The target is dynein regulation protein LC7 from Streptomyces, possibly a single domain of it.

Target sequence: MSTPDLAWLMTQLRNDLPGCHNVLLTSSDGLLRASDEHFERGKAETLAALCSSLVSSSLAFGKLYDEGRSLRTVVIDLKRHQLAVVNAGAGSILAVVADADADPAMIGTAMMQMVEKLAEHLGTAARAPERTSS

Starting minibinder: SKAKRRKDLEEMKADFQLSLKGLKRLLKKQKREHKAAGGKSKKEIQSYINIVKEAIKQAKGMIAFFEREIAAL

Structure prediction before any mutation:
Amino acid sequence: MSTPDLAWLMTQLRNDLPGCHNVLLTSSDGLLRASDEHFERGKAETLAALCSSLVSSSLAFGKLYDEGRSLRTVVIDLKRHQLAVVNAGAGSILAVVADADADPAMIGTAMMQMVEKLAEHLGTAARAPERTSS
Amino acid sequence: SKAKRRKDLEEMKADFQLSLKGLKRLLKKQKREHKAAGGKSKKEIQSYINIVKEAIKQAKGMIAFFEREIAAL
């Protein structure tokens, strides 16, 4: 998957999700991998780094209560915005910033669908593995 | 167990160390951009710098906390 393909997918998610302001994909160390075309670069880079720190805190919480690194979602609700962050696989983090009154269920569903698309790598990942091992 | 607790603390520390490395890398970039920028752009970059500096302080605090917890085992 090329960099333009990732940026296009981020833009697609932004445009398809009501109330969404911005979408980004970042690595676990906070290095911005892709963002929607309307995301100002400095803000996107800053949010990506903040998401890395947020995930680190959330994984620590998991060790206290859930015996590991099984993080599903982090949500921050502010007065006018909400942030949703999910594990996107392969050491990546997907984040959405939306209006505070945007539907959290729609956000969650759209983000999970995007994670599946990212795993498919523009459809080439859909080929069945030959192996029977688990 | 003490071994599991140590392993968990070391992993939590390592996660924040990775985040801190990324934050520091970004701050260096932001400082270069700030020096080259003027007007409204410079003000925006400064606000991002301030945010990243606070995140660095927080990450350092978490690392120090985990180091103390590991030392206490």
């Amino acid at each position: 998957m090329s960099t333009p393909d990732l940026a296009w997918l981020m833009t697609q998610l932004r445009n398809d999700l009501p109330g969404c302001h911005n979408v980004l994909l970042t690595s676990s160390d906070g290095l911005l991998r892709a963002s929607d075309e309307h995301f100002e670069r400095g803000k996107a880079e800053t949010l990506a780094a903040l998401c890395s720190s947020l995930v680190s805190s959330s994984l620590a919480f998991g060790k206290l209560y859930d015996e590991g690194r099984s993080l599903r979602t982090v949500v921050i609700d502010l007065k006018r915005h909400q942030l949703a962050v999910v594990n996107a696989g392969a050491g990546s983090i997907l984040a959405v910033v939306a209006d505070a009154d945007a539907d959290p269920a729609m956000i969650g569903t759209a983000m999970m669908q995007m994670v599946e698309k990212l795993a498919e790598h523009l459809g080439t990942a859909a080929r069945a593995p030959e192996r029977t091992s688990s | 167990s003490k071994a599991k607790r140590r392993k968990d603390l070391e992993e939590m520390k390592a996660d924040f160390q990775l985040s801190l490395k990324g934050l520091k890398r970004l701050l260096k970039k932001q400082k270069r951009e700030h020096k080259a920028a003027g007007g409204k752009s410079k003000k925006e970059i400064q606000s991002y710098i301030n945010i990243v500096k606070e995140a660095i302080k927080q990450a350092k605090g978490m690392i120090a906390f985990f180091e103390r917890e590991i030392a206490a085992l």

All structures and binding effects here are computed predictions, so experiments might show something different.

## Design 1: position 26

Problem: What is the likely effect of L26->E on the starting binder?

Solution: Likely a loss in binding. The binder's L26, in its first helix, rests against the target's E45, and with glutamate there the complex has no reliable predicted arrangement. The replacement gives up a nonpolar surface and brings a negative charge toward another, and either could contribute. The starting binder remains the incumbent, the best design so far.

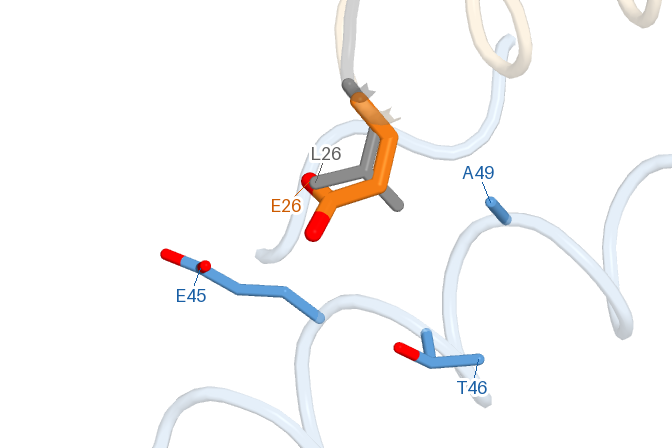
L26->E near the target's E45, T46 and A49, with the old side chain gray, the new one orange and target residues blue. Each close-up shows one of several predicted models, with close polar atoms joined by dashes; the text follows the consensus of the predictions, so the two can differ.

## Design 2: positions 11, 12 and 55

Problem: How is binding affected by E11->L, M12->Q and A55->L together?

Solution: Negatively, by prediction. In the incumbent, E11 forms a salt bridge with the target's K63, M12 lies against A60 and K63, and A55, in the second helix, grazes L50. The variant cannot be placed on the target with confidence. No single replacement can be blamed, and none is kept.

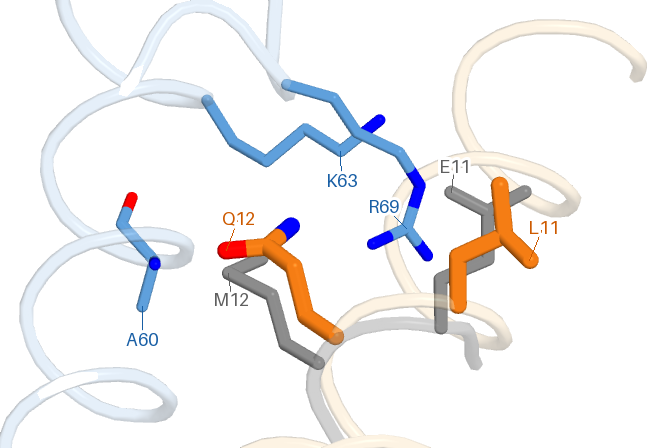
M12->Q and E11->L near the target's A60, K63 and R69.

## Design 3: position 12

Problem: How does the M12->S variant bind compared with the incumbent?

Solution: It is predicted to bind more tightly. Serine hardly reaches the target's A60 and K63, which methionine leans on, and the binder's D8 loses its salt bridge to K63. However, the binder's D15 and S19 now nestle against the target's S56 and S52, respectively. A smaller side chain may let the helix settle more comfortably. This design becomes the incumbent.

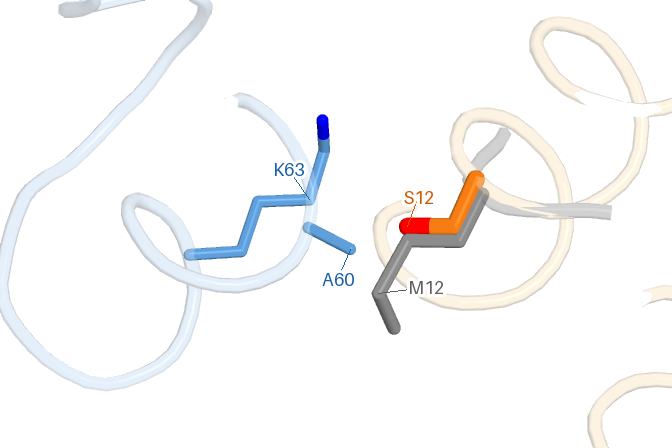
M12->S beside the target's A60 and K63.

## Design 4: positions 12, 19 and 25

Problem: True or false: combining S12->Y, S19->L and R25->Y would boost affinity.

Solution: False; predicted affinity drops sharply, and no dependable binding arrangement emerges. The incumbent's S19 hydrogen-bonds to the target's S52 and S56, and its R25 pairs with D29. Leucine's side chain cannot make those hydrogen bonds, tyrosine lacks arginine's charge, and position 12 becomes bulky again. Any of these could matter, and all are dropped.

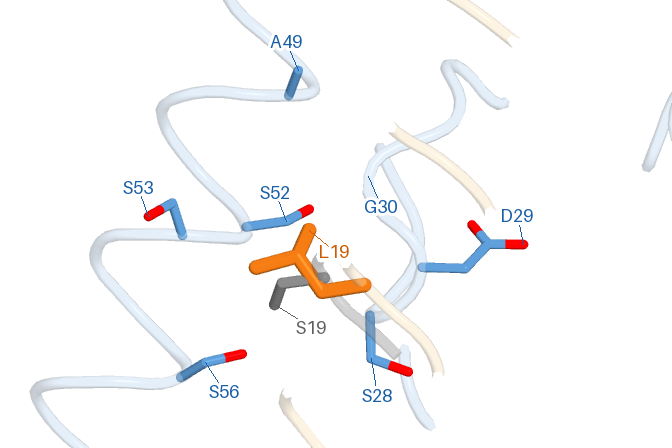
S19->L among target residues including D29, A49, S52, S53 and S56.

## Design 5: position 18

Problem: What is the likely effect of L18->N?

Solution: Likely no real change. The binder's L18 lies against the target's loop residues S28 and D29. Asparagine keeps the D29 contact and hydrogen-bonds to S28, while the binder's K4 comes to touch the target's E67. The polar bond may simply offset the lost nonpolar contact. The incumbent stays.

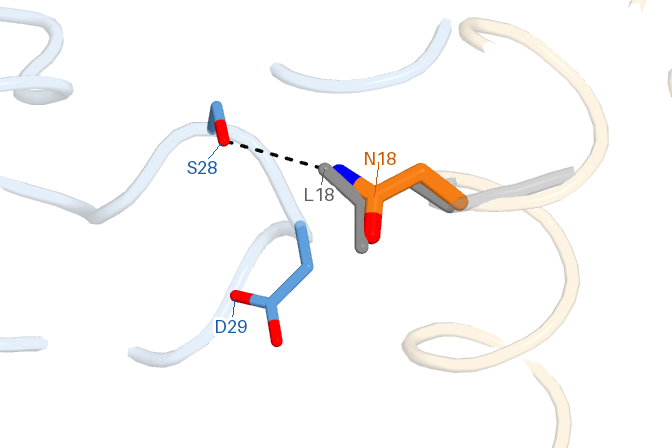
L18->N beside the target's S28 and D29.

## Design 6: position 19

Problem: How is binding affected by S19->T?

Solution: Hardly at all, in the prediction. Threonine retains serine's hydroxyl and its hydrogen bonds to the target's S52 and S56. With its extra methyl group it also touches S53, while the binder's D15 stops nestling against S56. The site appears to accept either small hydroxyl residue, and the incumbent is unchanged.

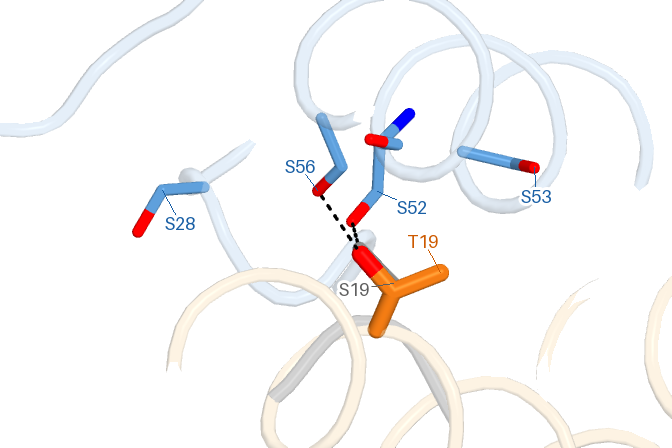
S19->T near the target's S28, S52, S53 and S56.

## Design 7: position 44

Problem: How does the E44->Q variant bind compared with the incumbent?

Solution: It is expected to bind about as well. Neither glutamate nor glutamine at this second-helix position keeps a lasting contact with the target, so removing the charge presumably has little to act on. The replacement is not adopted.

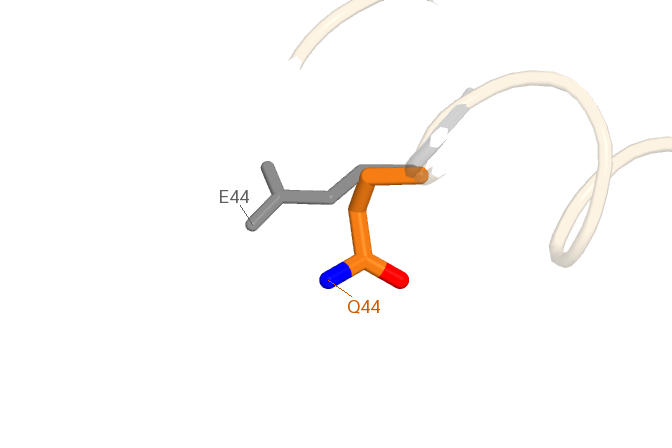
E44->Q, with no target residue near enough to be drawn.

## Design 8: positions 18, 19 and 23

Problem: True or false: combining L18->N, S19->T and L23->K would boost affinity.

Solution: True, predicted affinity goes up. The binder's L23 only rests on the target's A49. Lysine keeps that contact and adds hydrogen bonds to the A49 backbone and to S53, plausibly because its long chain ends in a hydrogen-bond donor. N18 bonds to the target's S28, and T19 bonds to S52 but not S56. The binder's D15 also loses contacts with S56, and its R25 trades the D29 salt bridge for contact with L31.

The replacements at 18 and 19 each make little difference alone, but L23->K is not tested alone, so the gain belongs to the combination. All three pass into the new incumbent.

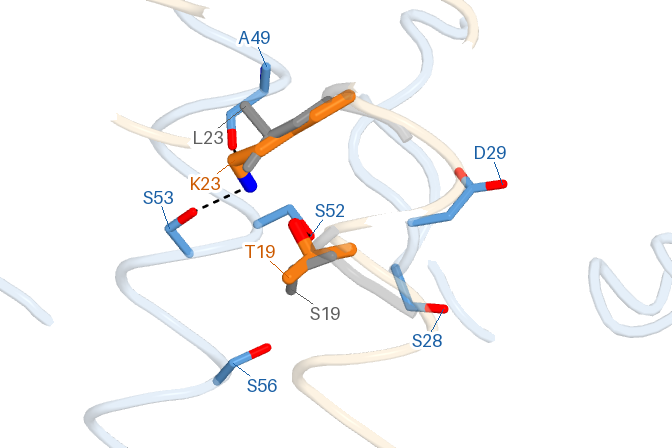
S19->T and L23->K near target residues including A49, S52, S53 and S56.

## Design 9: position 11

Problem: What is the likely effect of E11->K?

Solution: Likely a large loss in binding. The binder's E11 forms a salt bridge with the target's K63. Lysine still touches K63 but turns an attractive pair into neighboring positive charges. Together with design 2, which also removes this glutamate, the result suggests that the negative charge matters. E11 stays.

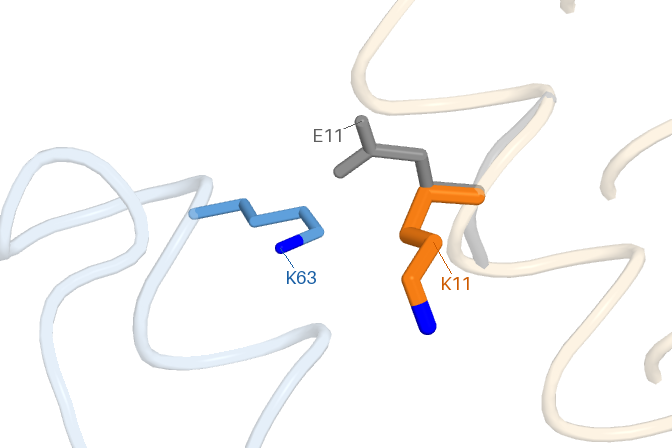
E11->K beside the target's K63.

## Design 10: position 48

Problem: How is binding affected by Y48->L?

Solution: Negatively, according to the prediction. From the binder's second helix, Y48 hydrogen-bonds to the target's E40 and lies across E40, G42 and K43. Leucine touches only G42 and T46. Shorter and without a hydroxyl, it apparently cannot stand in for the ring and its polar tip. The incumbent keeps tyrosine.

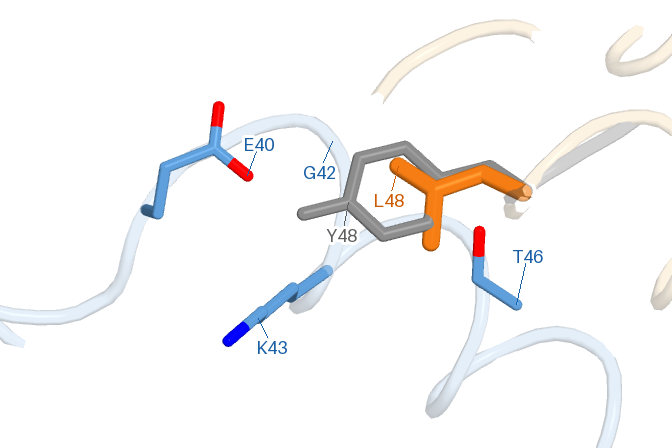
Y48->L near the target's E40, G42, K43 and T46.

## Design 11: position 16

Problem: How does the F16->Y variant bind compared with the incumbent?

Solution: It is predicted to bind more weakly. The binder's F16 sits against the target's S56 and S57. Tyrosine still rests on S56 but meets S57 through a hydrogen bond, and the binder's Y48 picks up contact with T46. These contacts do not readily explain the loss, though the hydroxyl may fit poorly or be costly to strip of water. F16 is retained.

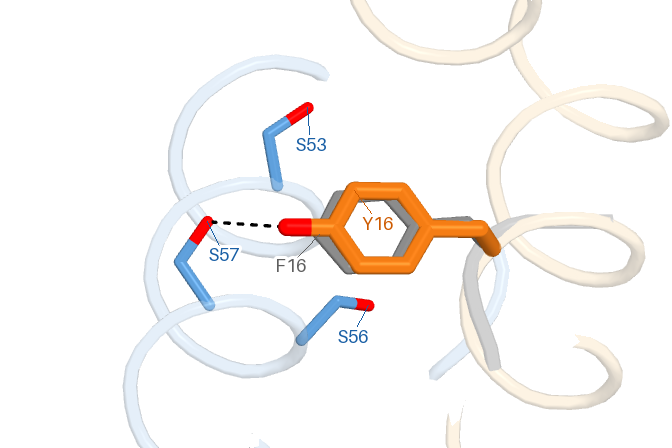
F16->Y near the target's S53, S56 and S57.

## Design 12: position 48

Problem: True or false: Y48->N would boost affinity.

Solution: False; predicted affinity goes down. Asparagine touches only the target's T46, giving up tyrosine's hydrogen bond to E40 and its contacts with G42 and K43. Since polar asparagine and nonpolar leucine both fall short, the position probably needs tyrosine's reach and broad ring. The incumbent stands.

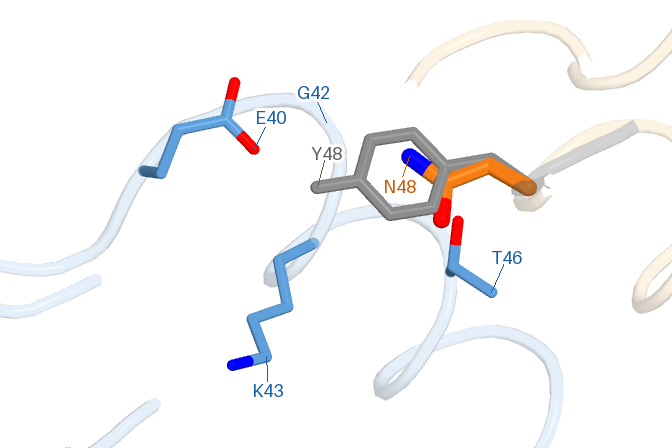
Y48->N near the target's E40, G42, K43 and T46.

## Design 13: position 21

Problem: What is the likely effect of K21->Q?

Solution: Likely no real change. This first-helix position makes no persistent contact with the target as either lysine or glutamine. The binder's R25 slips off the target's L31, at no evident cost. The replacement is not carried forward.

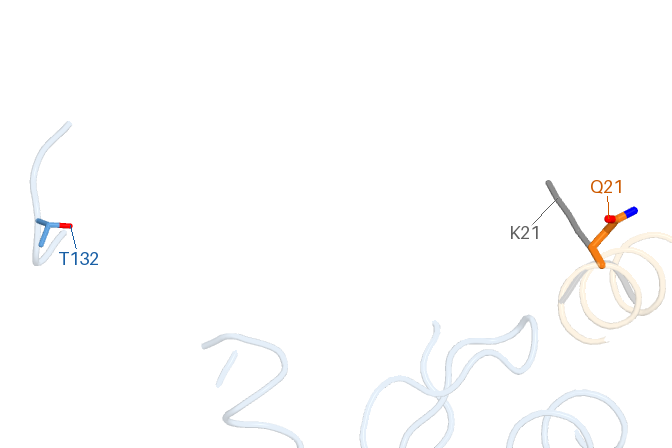
K21->Q, shown with the target's T132.

## Design 14: position 26

Problem: How is binding affected by L26->S?

Solution: Very negatively, by prediction. The binder's L26 presses against the target's E45, whereas serine loses that contact and only brushes L31. Serine is uncharged, so repulsion cannot explain both this loss and the one with glutamate. The shared cause is more likely the removal of leucine's nonpolar bulk, which can cover the carbon stem of E45. L26 stays.

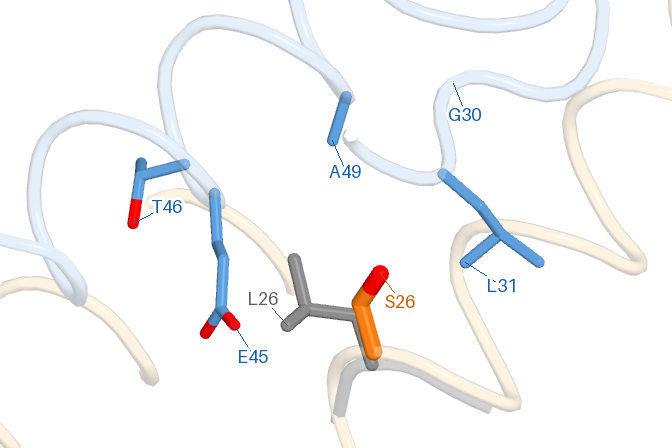
L26->S among the target's G30, L31, E45, T46 and A49.

## Design 15: position 25

Problem: How does the R25->I variant bind compared with the incumbent?

Solution: It is predicted to bind more tightly. The incumbent's R25 no longer pairs with the target's D29 and instead leans on L31. Isoleucine touches the same residue, so the contacts alone do not explain the gain. A compact, nonpolar side chain plausibly suits a leucine neighbor better than a flexible, charged one. This design becomes the incumbent.

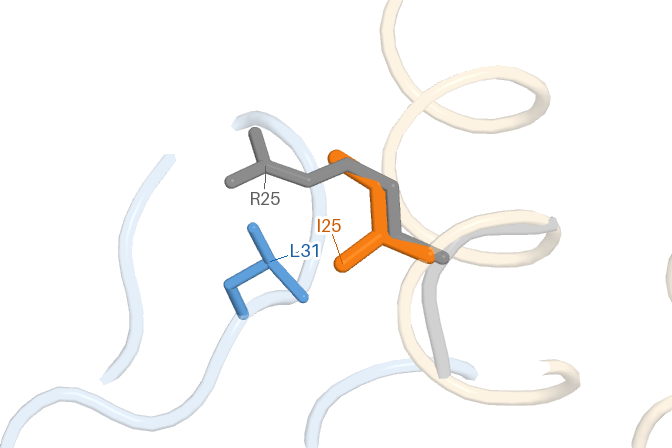
R25->I beside the target's L31.

## Design 16: position 44

Problem: True or false: E44->Q would boost affinity now that the incumbent has changed.

Solution: False; predicted affinity stays about level. The binder's E44 has no lasting target contact, and glutamine merely skims the target's E40. As in design 7, the charge here seems unimportant, and the incumbent keeps E44.

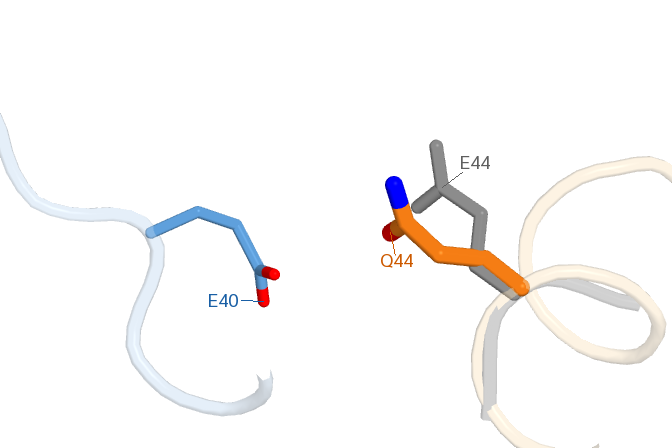
E44->Q near the target's E40.

## Design 17: position 4

Problem: What is the likely effect of K4->I?

Solution: Likely no real change. Near the start of the binder's first helix, neither lysine nor isoleucine holds a contact with the target. A nonpolar side chain presumably gains nothing without a surface to cover. K4 remains.

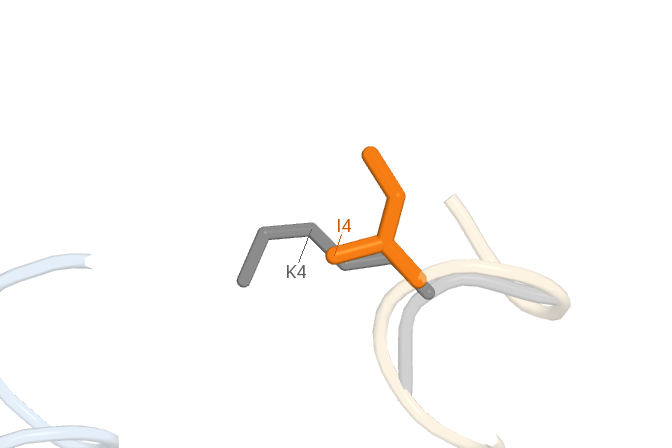
K4->I, with no target residue within drawing range.

## Design 18: position 51

Problem: How is binding affected by I51->F?

Solution: Negatively, in the prediction. The binder's I51, in the second helix, fits against the target's T46 and L50, and phenylalanine touches the same pair. The contacts leave the loss unexplained, though the larger, rigid ring may fit less well. I51 is kept.

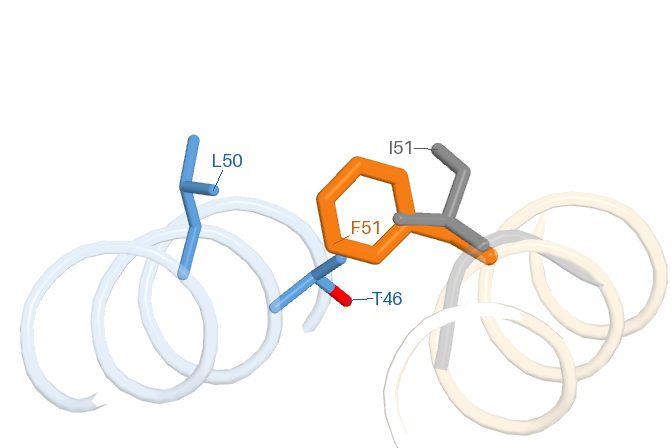
I51->F beside the target's T46 and L50.

## The resulting binder

The best overall is design 15, which carries M12->S, L18->N, S19->T, L23->K and R25->I. It is predicted to bind far better than the starting binder, with a confidently modelled interface.

Final sequence: SKAKRRKDLEESKADFQNTLKGKKILLKKQKREHKAAGGKSKKEIQSYINIVKEAIKQAKGMIAFFEREIAAL

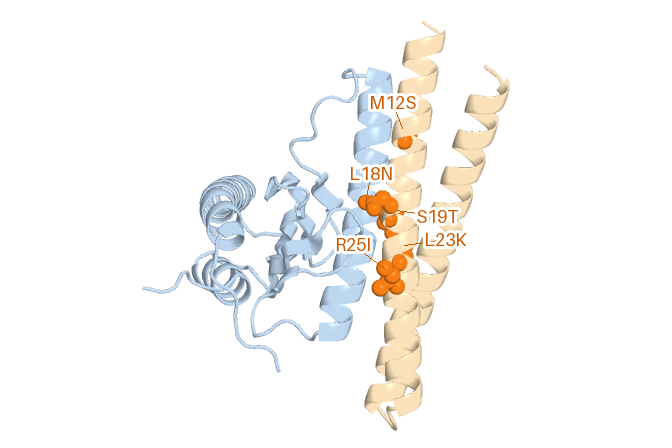
The whole final complex, with the target pale blue, the binder pale orange and side chains that differ from the start as orange spheres.

## What the target wants

The predictions favor keeping the binder's E11 opposite the target's K63, leucine at 26 against E45, and tyrosine at 48 reaching E40 across G42 and K43. They also favor F16 on the target's S56 and S57, I51 on T46 and L50, isoleucine at 25 beside L31, and a small serine at 12.

Along the target's serine-rich face, the predictions favor N18, T19 and K23 as a set, hydrogen-bonding to S28, S52, S53 and the A49 backbone. The binder's D8 also touches K63, its K29 pairs with E45, and its Q30 bonds to T46, although none is tested by replacement.

The changes to avoid, on these predictions, are a positive charge at binder position 11, a small or acidic residue at 26, a shorter side chain at 48, an added hydroxyl at 16 and a bulky ring at 51. The replacements tried at 4, 21 and 44, which make little or no contact with the target, leave predicted binding about the same.